The target was a MaoC/PaaZ C-terminal domain-containing protein from Bacillaceae, possibly a single domain of it: MSPTSMISHRLIFSKQDIRDYAEVSGDFNPIHLSEKDAKRMGFKACLVHGMLVMGRIGAVCRAQLGIEAFIKDYDIRFQAPVYVESPYELELEMEGHELSFHLYSKAGSSVIKGKTKINTSRMEDHHEW

The starting antibody Fv, with heavy chain (HC) and light chain (LC) each numbered sequentially, was: VH: QVQLVQSGGGLVKPGGSLRLSCAASGFTFRRAGMSWIRQAPGKGLEWVSDIWSSSTFKEYADFVKGRLTISRDNVKNSMYLHMNSLRVEDTAVYYCARLPDYYYVWGQGTLVTVSA VL: EIVMTQSPGTLSLSPGETATLSCRASQMIYDDDIAWYQQRRGQAPRLLIYGASNRATDTPDRFRGSGSGTDFILTISRLEPEDFAVYYCQYNFGTTYTFGQGTKLEIK

The predicted pose of the binder on its target:
């Protein structure tokens, strides 16, 4: 099940996260901010902005793997929407210069799968006193 | 075909402990979220607990927090409900179920009776 | 938190009649998130309808699911003796999976 290179991390995006991102990005599309509009368009709830999802994945990579990633080649598939206030499981796997990431729903369905090439940086683990 | 075969029920006294088991076949168990649902005699269905495919993430109904613990073994394709400090109101048929994308798949149920 | 409310609590009918069972969500939900289960006496629940209107493989065509938004209906035409059971609707999205309290369909 879990090679030593595989990491699992829970992700959830709050309504506040979405408001904050909308203000910073200027993307106020109602599909992200109005449940009524999202449902009228056929979605279960408000959608998280795709770039916010990717930003959060990057942040997890930095925190968990010590990567200052250069994303050189990008192969990503959004297989289902990421919903606001819903929990997901992110799985990360490093193989050489390649990072694989998978986002799963609670039921185990794949929501996002992708790979990217990265520059692995050395973690700093010593201090001058 | 998808099957969930349950075992481990029985009669226990209040304050006692029990472990329920659920053996899965016919699907990729390690990729599926799983659930326990109970039904007291003459009552409706009541959610108890969920466990994610990774075993890292678990949820519990408020009434069972601290007394019932869910776990899984992805090598044995099995899920468990560890029941401690049992009370008379825990008397129910306990069902294991595969969490839905669209619908639950149910086990046959296991009766737990808590009686002095 | 989504609450599913079924009505009526008990429905008394004769074989051959048509049953209409209601399930109301406390707020708008998607069809994909709703399922109907039949539970005969002494048995585990059995899936009948998923996604509000899709019959499970072994579900007879006299069972029909419909509705959207907050109001969902299970219709059982030409009732047969084995149809007299308890029926549950269920919502299965997010972190909360909730069942309606059930409708008992009993022989008149």
């Amino acid at each position: 099940m879990s090679p030593t290179s595989m990491i699992s991390h829970r992700l959830i995006f709050s309504k506040q996260d979405i408001r904050d991102y909308a203000e910073v990005s200027g993307d106020f599309n109602p599909i992200h901010l109005s449940e009524k509009d999202a449902k009228r368009m056929g979605f279960k709830a408000c959608l998280v902005h795709g770039m916010l999802v990717m930003g959060r994945i990057g942040a997890v990579c930095r925190a968990q793997l010590g990567i200052e990633a250069f994303i050189k080649d990008y192969d990503i598939r959004f297989q289902a929407p990421v919903y606001v206030e819903s929990p997901y499981e992110l799985e990360l796997e490093m193989e050489g210069h390649e990072l694989s990431f998978h986002l799963y729903s609670k039921a185990g369905s794949s929501v996002i799968k992708g790979k990217t090439k990265i520059n692995t940086s050395r973690m700093e683990d010593h201090h001058e006193w | 075909q998808v099957q969930l075969v349950q075992s481990g029920g029985g009669l226990v006294k209040p304050g006692g402990s029990l472990r329920l088991s659920c053996a899965a076949s016919g699907f990729t168990f390690r990729r599926a979220g799983m659930s326990w649902i109970r039904q007291a005699p003459g009552k409706g269905l009541e959610w108890v607990s969920d466990i994610w495919s990774s075993s890292t993430f678990k949820e519990y109904a408020d009434f069972v927090k601290g007394r019932l613990t869910i776990s899984r073994d992805n090598v044995k394709n099995s899920m468990y409900l560890h029941m401690n400090s049992l009370r008379v109101e825990d008397t129910a048929v306990y069902y294991c179920a595969r969490l839905p994308d669209y619908y639950y798949v149910w086990g046959q149920g296991t009766l737990v009776t808590v009686s002095a | 938190e989504i609450v599913m409310t079924q009505s009526p609590g008990t429905l008394s009918l004769s074989p051959g009649e048509t049953a209409t069972l209601s399930c109301r969500a406390s707020q708008m939900i998607y069809d994909d998130d709703i399922a109907w289960y039949q539970q005969r006496r002494g048995q585990a629940p059995r899936l009948l309808i998923y996604g509000a209107s899709n019959r499970a493989t072994d579900t007879p065509d006299r069972f029909r699911g419909s509705g959207s938004g907050t109001d969902f209906i299970l219709t059982i035409s030409r009732l047969e003796p084995e149809d007299f059971a308890v029926y549950y609707c269920q919502y299965n999205f997010g972190t909360t999976y909730t069942f309606g309290q059930g409708t008992k369909l009993e022989i008149k």

The structures and binding effects described here, however reasonable they look, were computed and not measured.

The first step changed W to F at position 52, in HC CDR2. The tryptophan had packed against target P87, Y88, E89 and K106. Predicted binding was essentially unchanged, and the starting design remained the baseline. Phenylalanine reached the same residues, so a smaller aromatic ring seemed adequate in this setting. Elsewhere, LC F93 picked up target A45, while LC Y30 let go of target K39 and F43.

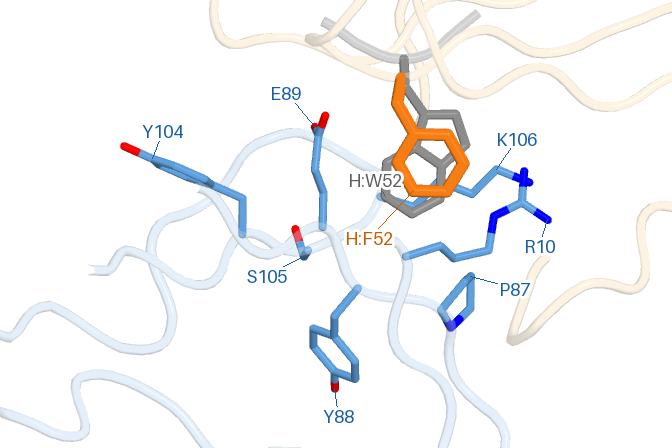
W to F at HC position 52 near target P87, Y88, E89 and K106, with the old side chain in gray, the new one in orange and target residues in blue. Dashes in these pictures mark polar contacts in a single prediction; the discussion ignores those that don't recur across predictions.

The next step changed Y to D at position 30, in LC CDR1. The tyrosine had lain against target K39, F43 and K44, hydrogen bonding to the backbone of the latter two. The result was a predicted loss. The variant could not be placed reliably on the target, so its contacts were unknown. An acid might seem a natural partner for the lysines, but aspartate offers little surface for packing and is costly to pull out of water.

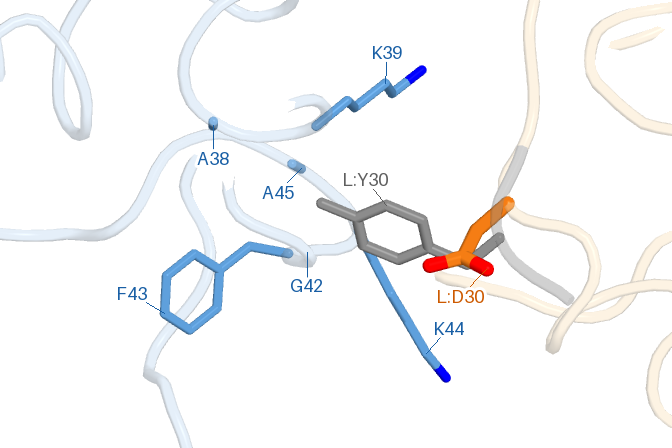
Y to D at LC position 30, with target K39, F43 and K44.

Y to W at position 30 of the LC replaced the same tyrosine, which rested on target K39, F43 and K44. This too was a predicted loss, with no dependable model of the complex. Being aromatic was evidently not sufficient; the wider indole may have fitted poorly against this stretch of the target.

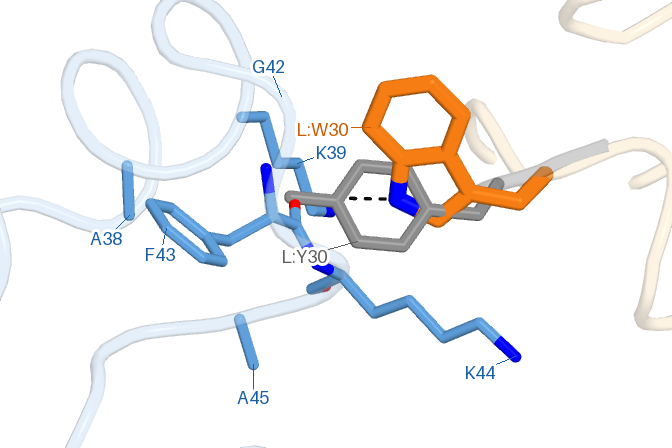
Y to W at LC position 30, with target K39, F43 and K44.

In HC CDR3, L to D at position 99 replaced a leucine that packed on target K106. A predicted loss followed, and the binding geometry was uncertain. Target K106 already formed salt bridges with HC D50 and E59, so another acid may have added little while removing nonpolar cover from the lysine's hydrocarbon stem.

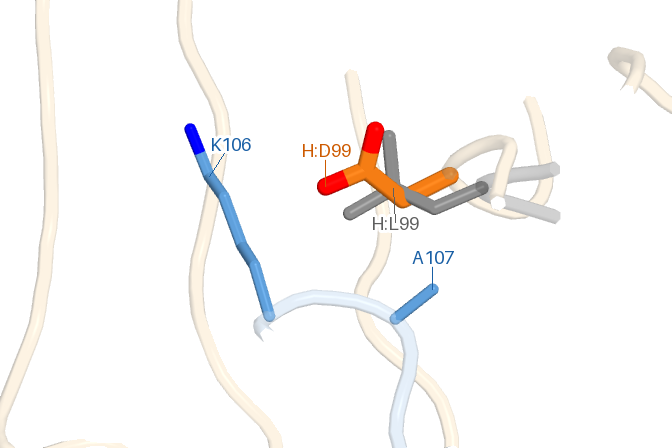
L to D at HC position 99, with target K106 and A107.

The mutation Y to Q at position 97, in LC CDR3, replaced a tyrosine that only grazed target K106. It made no appreciable difference to predicted binding and was not kept. Glutamine had no consistent contact with the target, and LC Y30 lost its packing on target F43 and its hydrogen bonds to the F43 and K44 backbone. Neither the ring nor those bonds appeared essential.

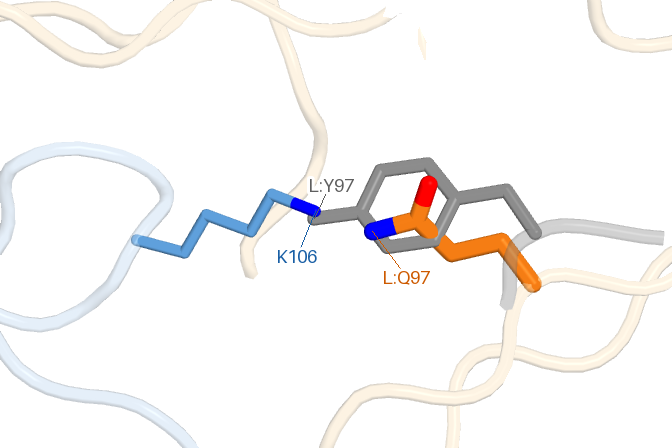
Y to Q at LC position 97, with target K106.

Back in HC CDR2, S to N at position 53 replaced a serine in marginal contact with target E89. The step gave a predicted loss and no trustworthy placement of the antibody. So light a contact did not explain the outcome, although the larger amide may have crowded the site or altered the loop's shape.

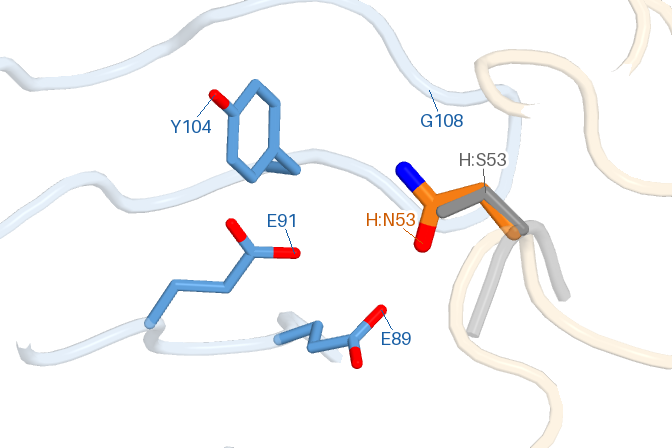
S to N at HC position 53, with target E89, E91 and Y104.

Y to E at position 30 of the LC again removed the tyrosine lying along target K39, F43 and K44. The outcome was a predicted loss, without a reliable structure to inspect. Glutamate reaches farther than aspartate, yet both fared poorly, suggesting that nearby lysines did not make this a good place for negative charge.

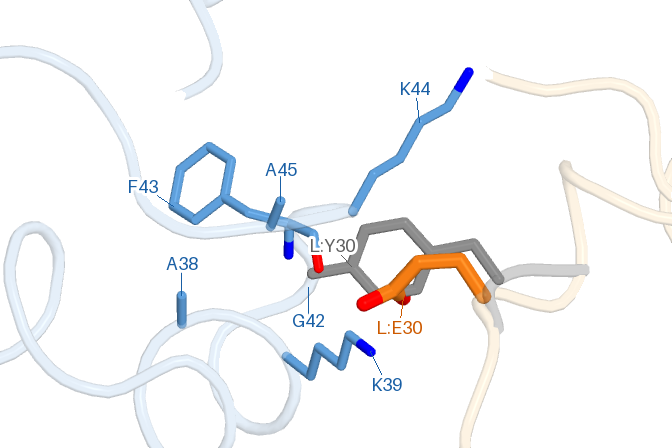
Y to E at LC position 30, laid onto the earlier design's pose, with target K39, F43 and K44.

One step combined D to S at position 50 of the HC with F to Y at position 93 of the LC. The aspartate had packed on target K106 and formed a salt bridge with it, and the phenylalanine had packed on target K44 and Y83. Together they produced a predicted loss, and the complex could not be modelled with confidence. Serine cannot keep the salt bridge, and tyrosine adds a hydroxyl that needs room and a partner. Either could have been responsible, as neither was tried alone.

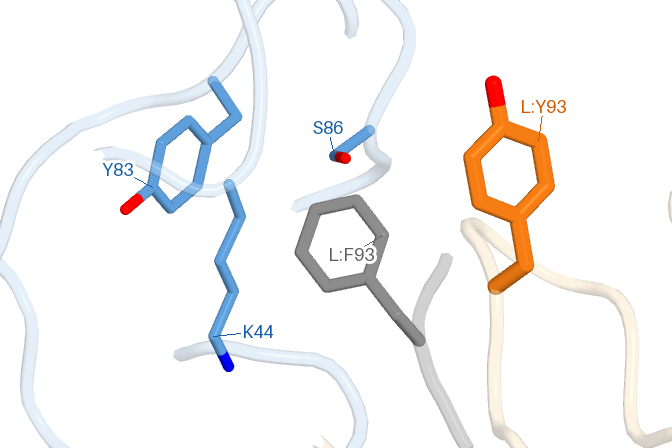
F to Y at LC position 93, laid onto the earlier design's pose, with target K44, Y83 and S86.

Two mutations in HC CDR3 came next, L to I at position 99 and Y to E at position 102. The leucine had packed on target K106, whereas the tyrosine had no lasting target contact. The pair brought a predicted gain and became the baseline. Isoleucine touched target A107 as well as K106, and the glutamate made no persistent contact. LC F93 also reached target A45, while LC Y30 lost its bond to the K44 backbone. A better nonpolar fit at HC 99 would agree with the loss seen for aspartate, but the glutamate could have acted through overall charge or loop shape, so the credit could not be divided.

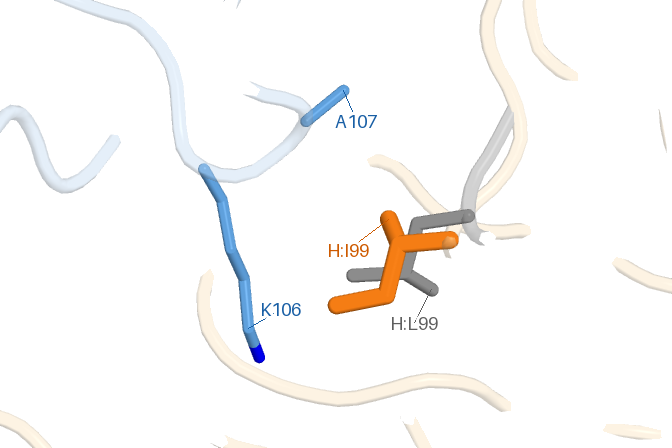
L to I at HC position 99, with target K106 and A107.

On the new baseline, S to F at position 54 of the HC replaced a serine that hydrogen bonded to target E89. The predicted loss was large, and no convincing binding arrangement emerged. A phenyl ring cannot supply the serine's hydrogen bond, and it probably put too much nonpolar bulk beside the carboxylate.

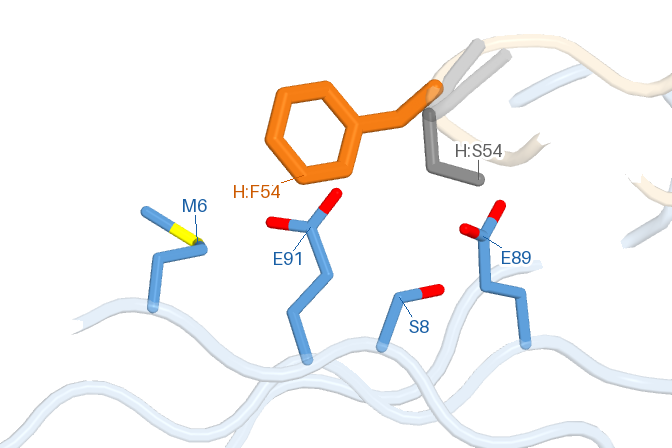
S to F at HC position 54, with target M6, S8, E89 and E91.

The following step changed Y to I at position 30 of the LC. In this baseline, the tyrosine packed on target K39, G42, F43 and K44 and hydrogen bonded to the K39 backbone. Predicted binding stayed about level, so the tyrosine was retained. Isoleucine packed on target E35 and A45 and used its own backbone to bond to K39. HC D101 also gained contact with target A107, and LC D31 with K44. The position thus seemed to accept an uncharged side chain with some packing surface and less bulk than tryptophan, although the acids and tryptophan had been tried on an earlier baseline.

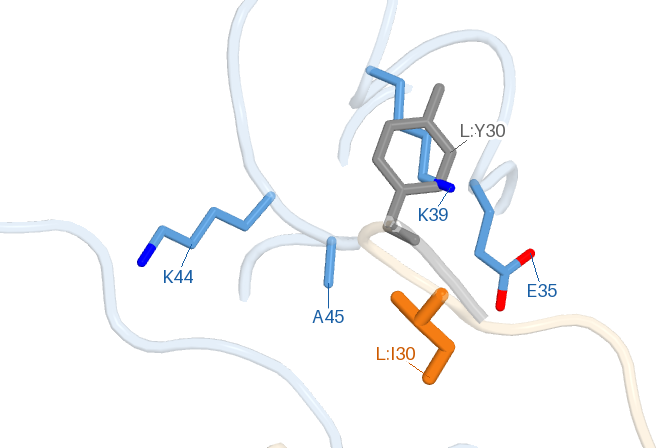
Y to I at LC position 30, with the old binder laid onto the new pose beside target E35, K39, K44 and A45.

Next door, D to S at position 31 of the LC replaced an aspartate with no regular target contact. This yielded a predicted gain and was carried forward. The serine hydrogen bonded to the backbone of target K44, and LC D32 formed a salt bridge with K39. LC Y30 moved off target K39 and K44 and onto K15 and E85. With acids also at LC 32 and 33, removing an unpaired charge may have helped the loop settle, and a small hydroxyl suits a close approach to backbone.

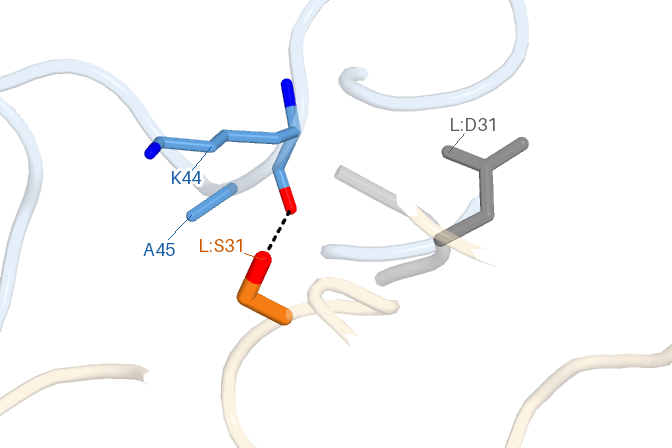
D to S at LC position 31, with the old binder laid onto the new pose beside target K44 and A45.

A double mutation in HC CDR2 paired W to F at position 52 with F to V at position 57. HC W52 had packed on target P87, Y88, E89 and K106, and HC F57 on target S8, H9, R10 and E89. The combination was a predicted loss and was dropped. The new phenylalanine kept the tryptophan's partners and added target S105, but valine reached only R10 and E89. Some contacts appeared elsewhere, while LC Y30 left target K15 and E85 and LC D32 lost its salt bridge. Thinner coverage of the target's strands was a plausible cause, though valine was never tested alone.

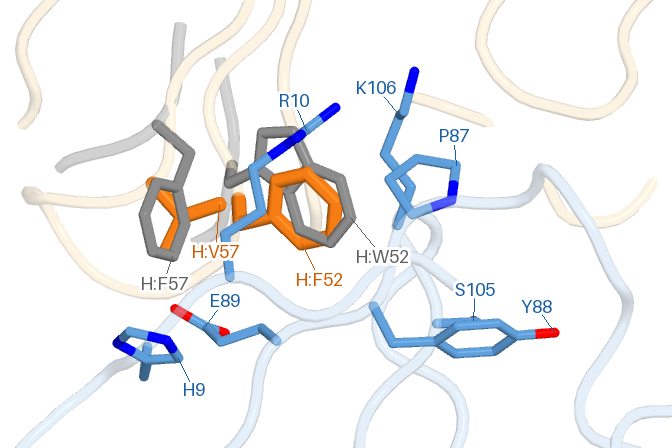
W to F at HC position 52 and F to V at HC position 57, with target H9, R10, P87, E89 and K106.

T to K at position 56 of the HC replaced a threonine that did not consistently touch the target. A predicted gain made this the new baseline. The lysine packed on target S8, while HC S53 lost a hydrogen bond to target E89. The longer side chain probably extended the interface at its edge. Its charge may also have suited the acidic surface around target E89, but no salt bridge was seen.

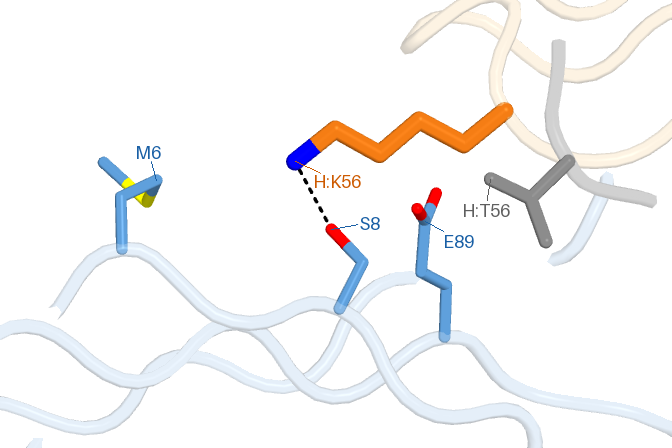
T to K at HC position 56, with target M6, S8 and E89.

W to F at position 52 of the HC was then repeated alone. By now the tryptophan packed on target R10 in addition to P87, Y88, E89 and K106. This time there was a large predicted loss. Phenylalanine held only target P87 and K106, although HC S53 regained its bond to E89. In the first step the smaller ring had preserved the tryptophan's contacts, and here it did not. The accumulated mutations had apparently made the fit more dependent on the full indole.

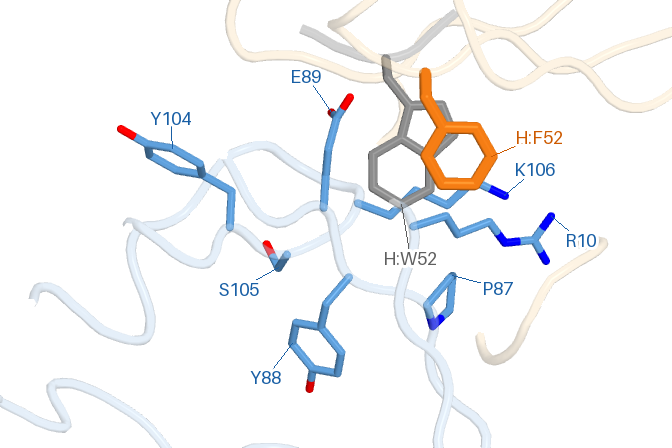
W to F at HC position 52, with target R10, P87, Y88, E89 and K106.

The HC pair of W to F at position 52 and F to V at position 57 was also applied to this baseline. The tryptophan had covered target R10, P87, Y88, E89 and K106, and the phenylalanine S8, H9, R10 and E89. It came out as a predicted loss, though a milder one than for the HC 52 mutation alone. HC F52 touched target P87, Y88, E89, S105 and K106, and HC V57 only R10 and E89. The salt bridge from HC E59 to target K106 disappeared, as did contacts from HC D101 to K44 and LC Y30 to E85. Valine may have left the new ring room to settle, without making up for the lost surface.

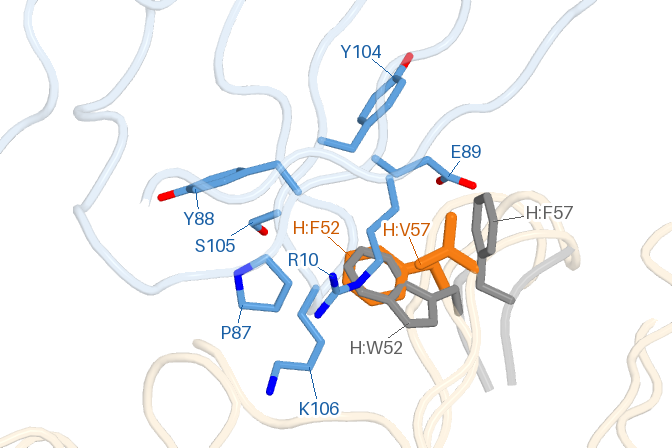
W to F at HC position 52 and F to V at HC position 57, with target R10, P87, Y88, E89 and K106.

The best design overall carried T to K at position 56, L to I at position 99 and Y to E at position 102 in the HC, and D to S at position 31 in the LC. It showed a large predicted gain over the start, with moderate confidence in the modelled interface.

Its sequence was: VH: QVQLVQSGGGLVKPGGSLRLSCAASGFTFRRAGMSWIRQAPGKGLEWVSDIWSSSKFKEYADFVKGRLTISRDNVKNSMYLHMNSLRVEDTAVYYCARIPDEYYVWGQGTLVTVSA VL: EIVMTQSPGTLSLSPGETATLSCRASQMIYSDDIAWYQQRRGQAPRLLIYGASNRATDTPDRFRGSGSGTDFILTISRLEPEDFAVYYCQYNFGTTYTFGQGTKLEIK

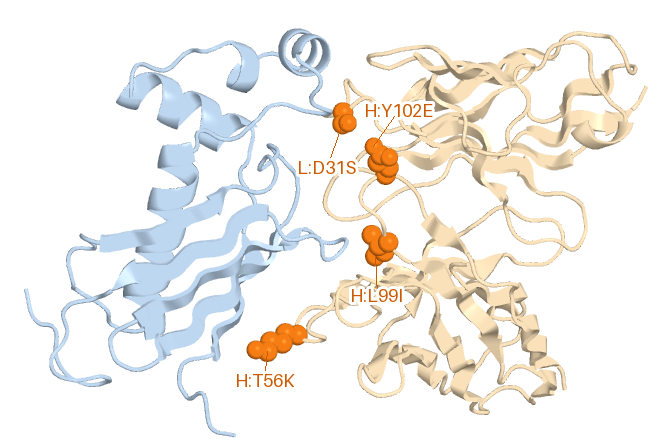
The whole final complex, with the target in pale blue, the binder in pale orange and side chains that differ from the start as orange spheres.

Across target S8 to R10 and P87 to E89, the predictions favored broad aromatic packing from HC W52 and F57, bordered by a small hydrogen-bonding serine at HC 54 and a long lysine at HC 56. Target K106 was paired with the acids HC D50 and E59, and a nonpolar side chain at HC 99 lay beside it, ending on A107. The HC G33 backbone bonded to target A107, HC R31 to Y104, and HC D101 to S105 and S109, though those positions were never varied.

Around target K39 and K44, the models favored a small neutral hydrogen-bonding residue at LC 31, with salt bridges from LC D32 and D33 and packing from LC F93. LC 30 accepted tyrosine or isoleucine. The predictions argued against acids at LC 30 or HC 99 despite the neighboring lysines, tryptophan at LC 30, asparagine at HC 53, a bulky ring at HC 54, and shrinking the HC CDR2 aromatics once the surrounding interface had been refined.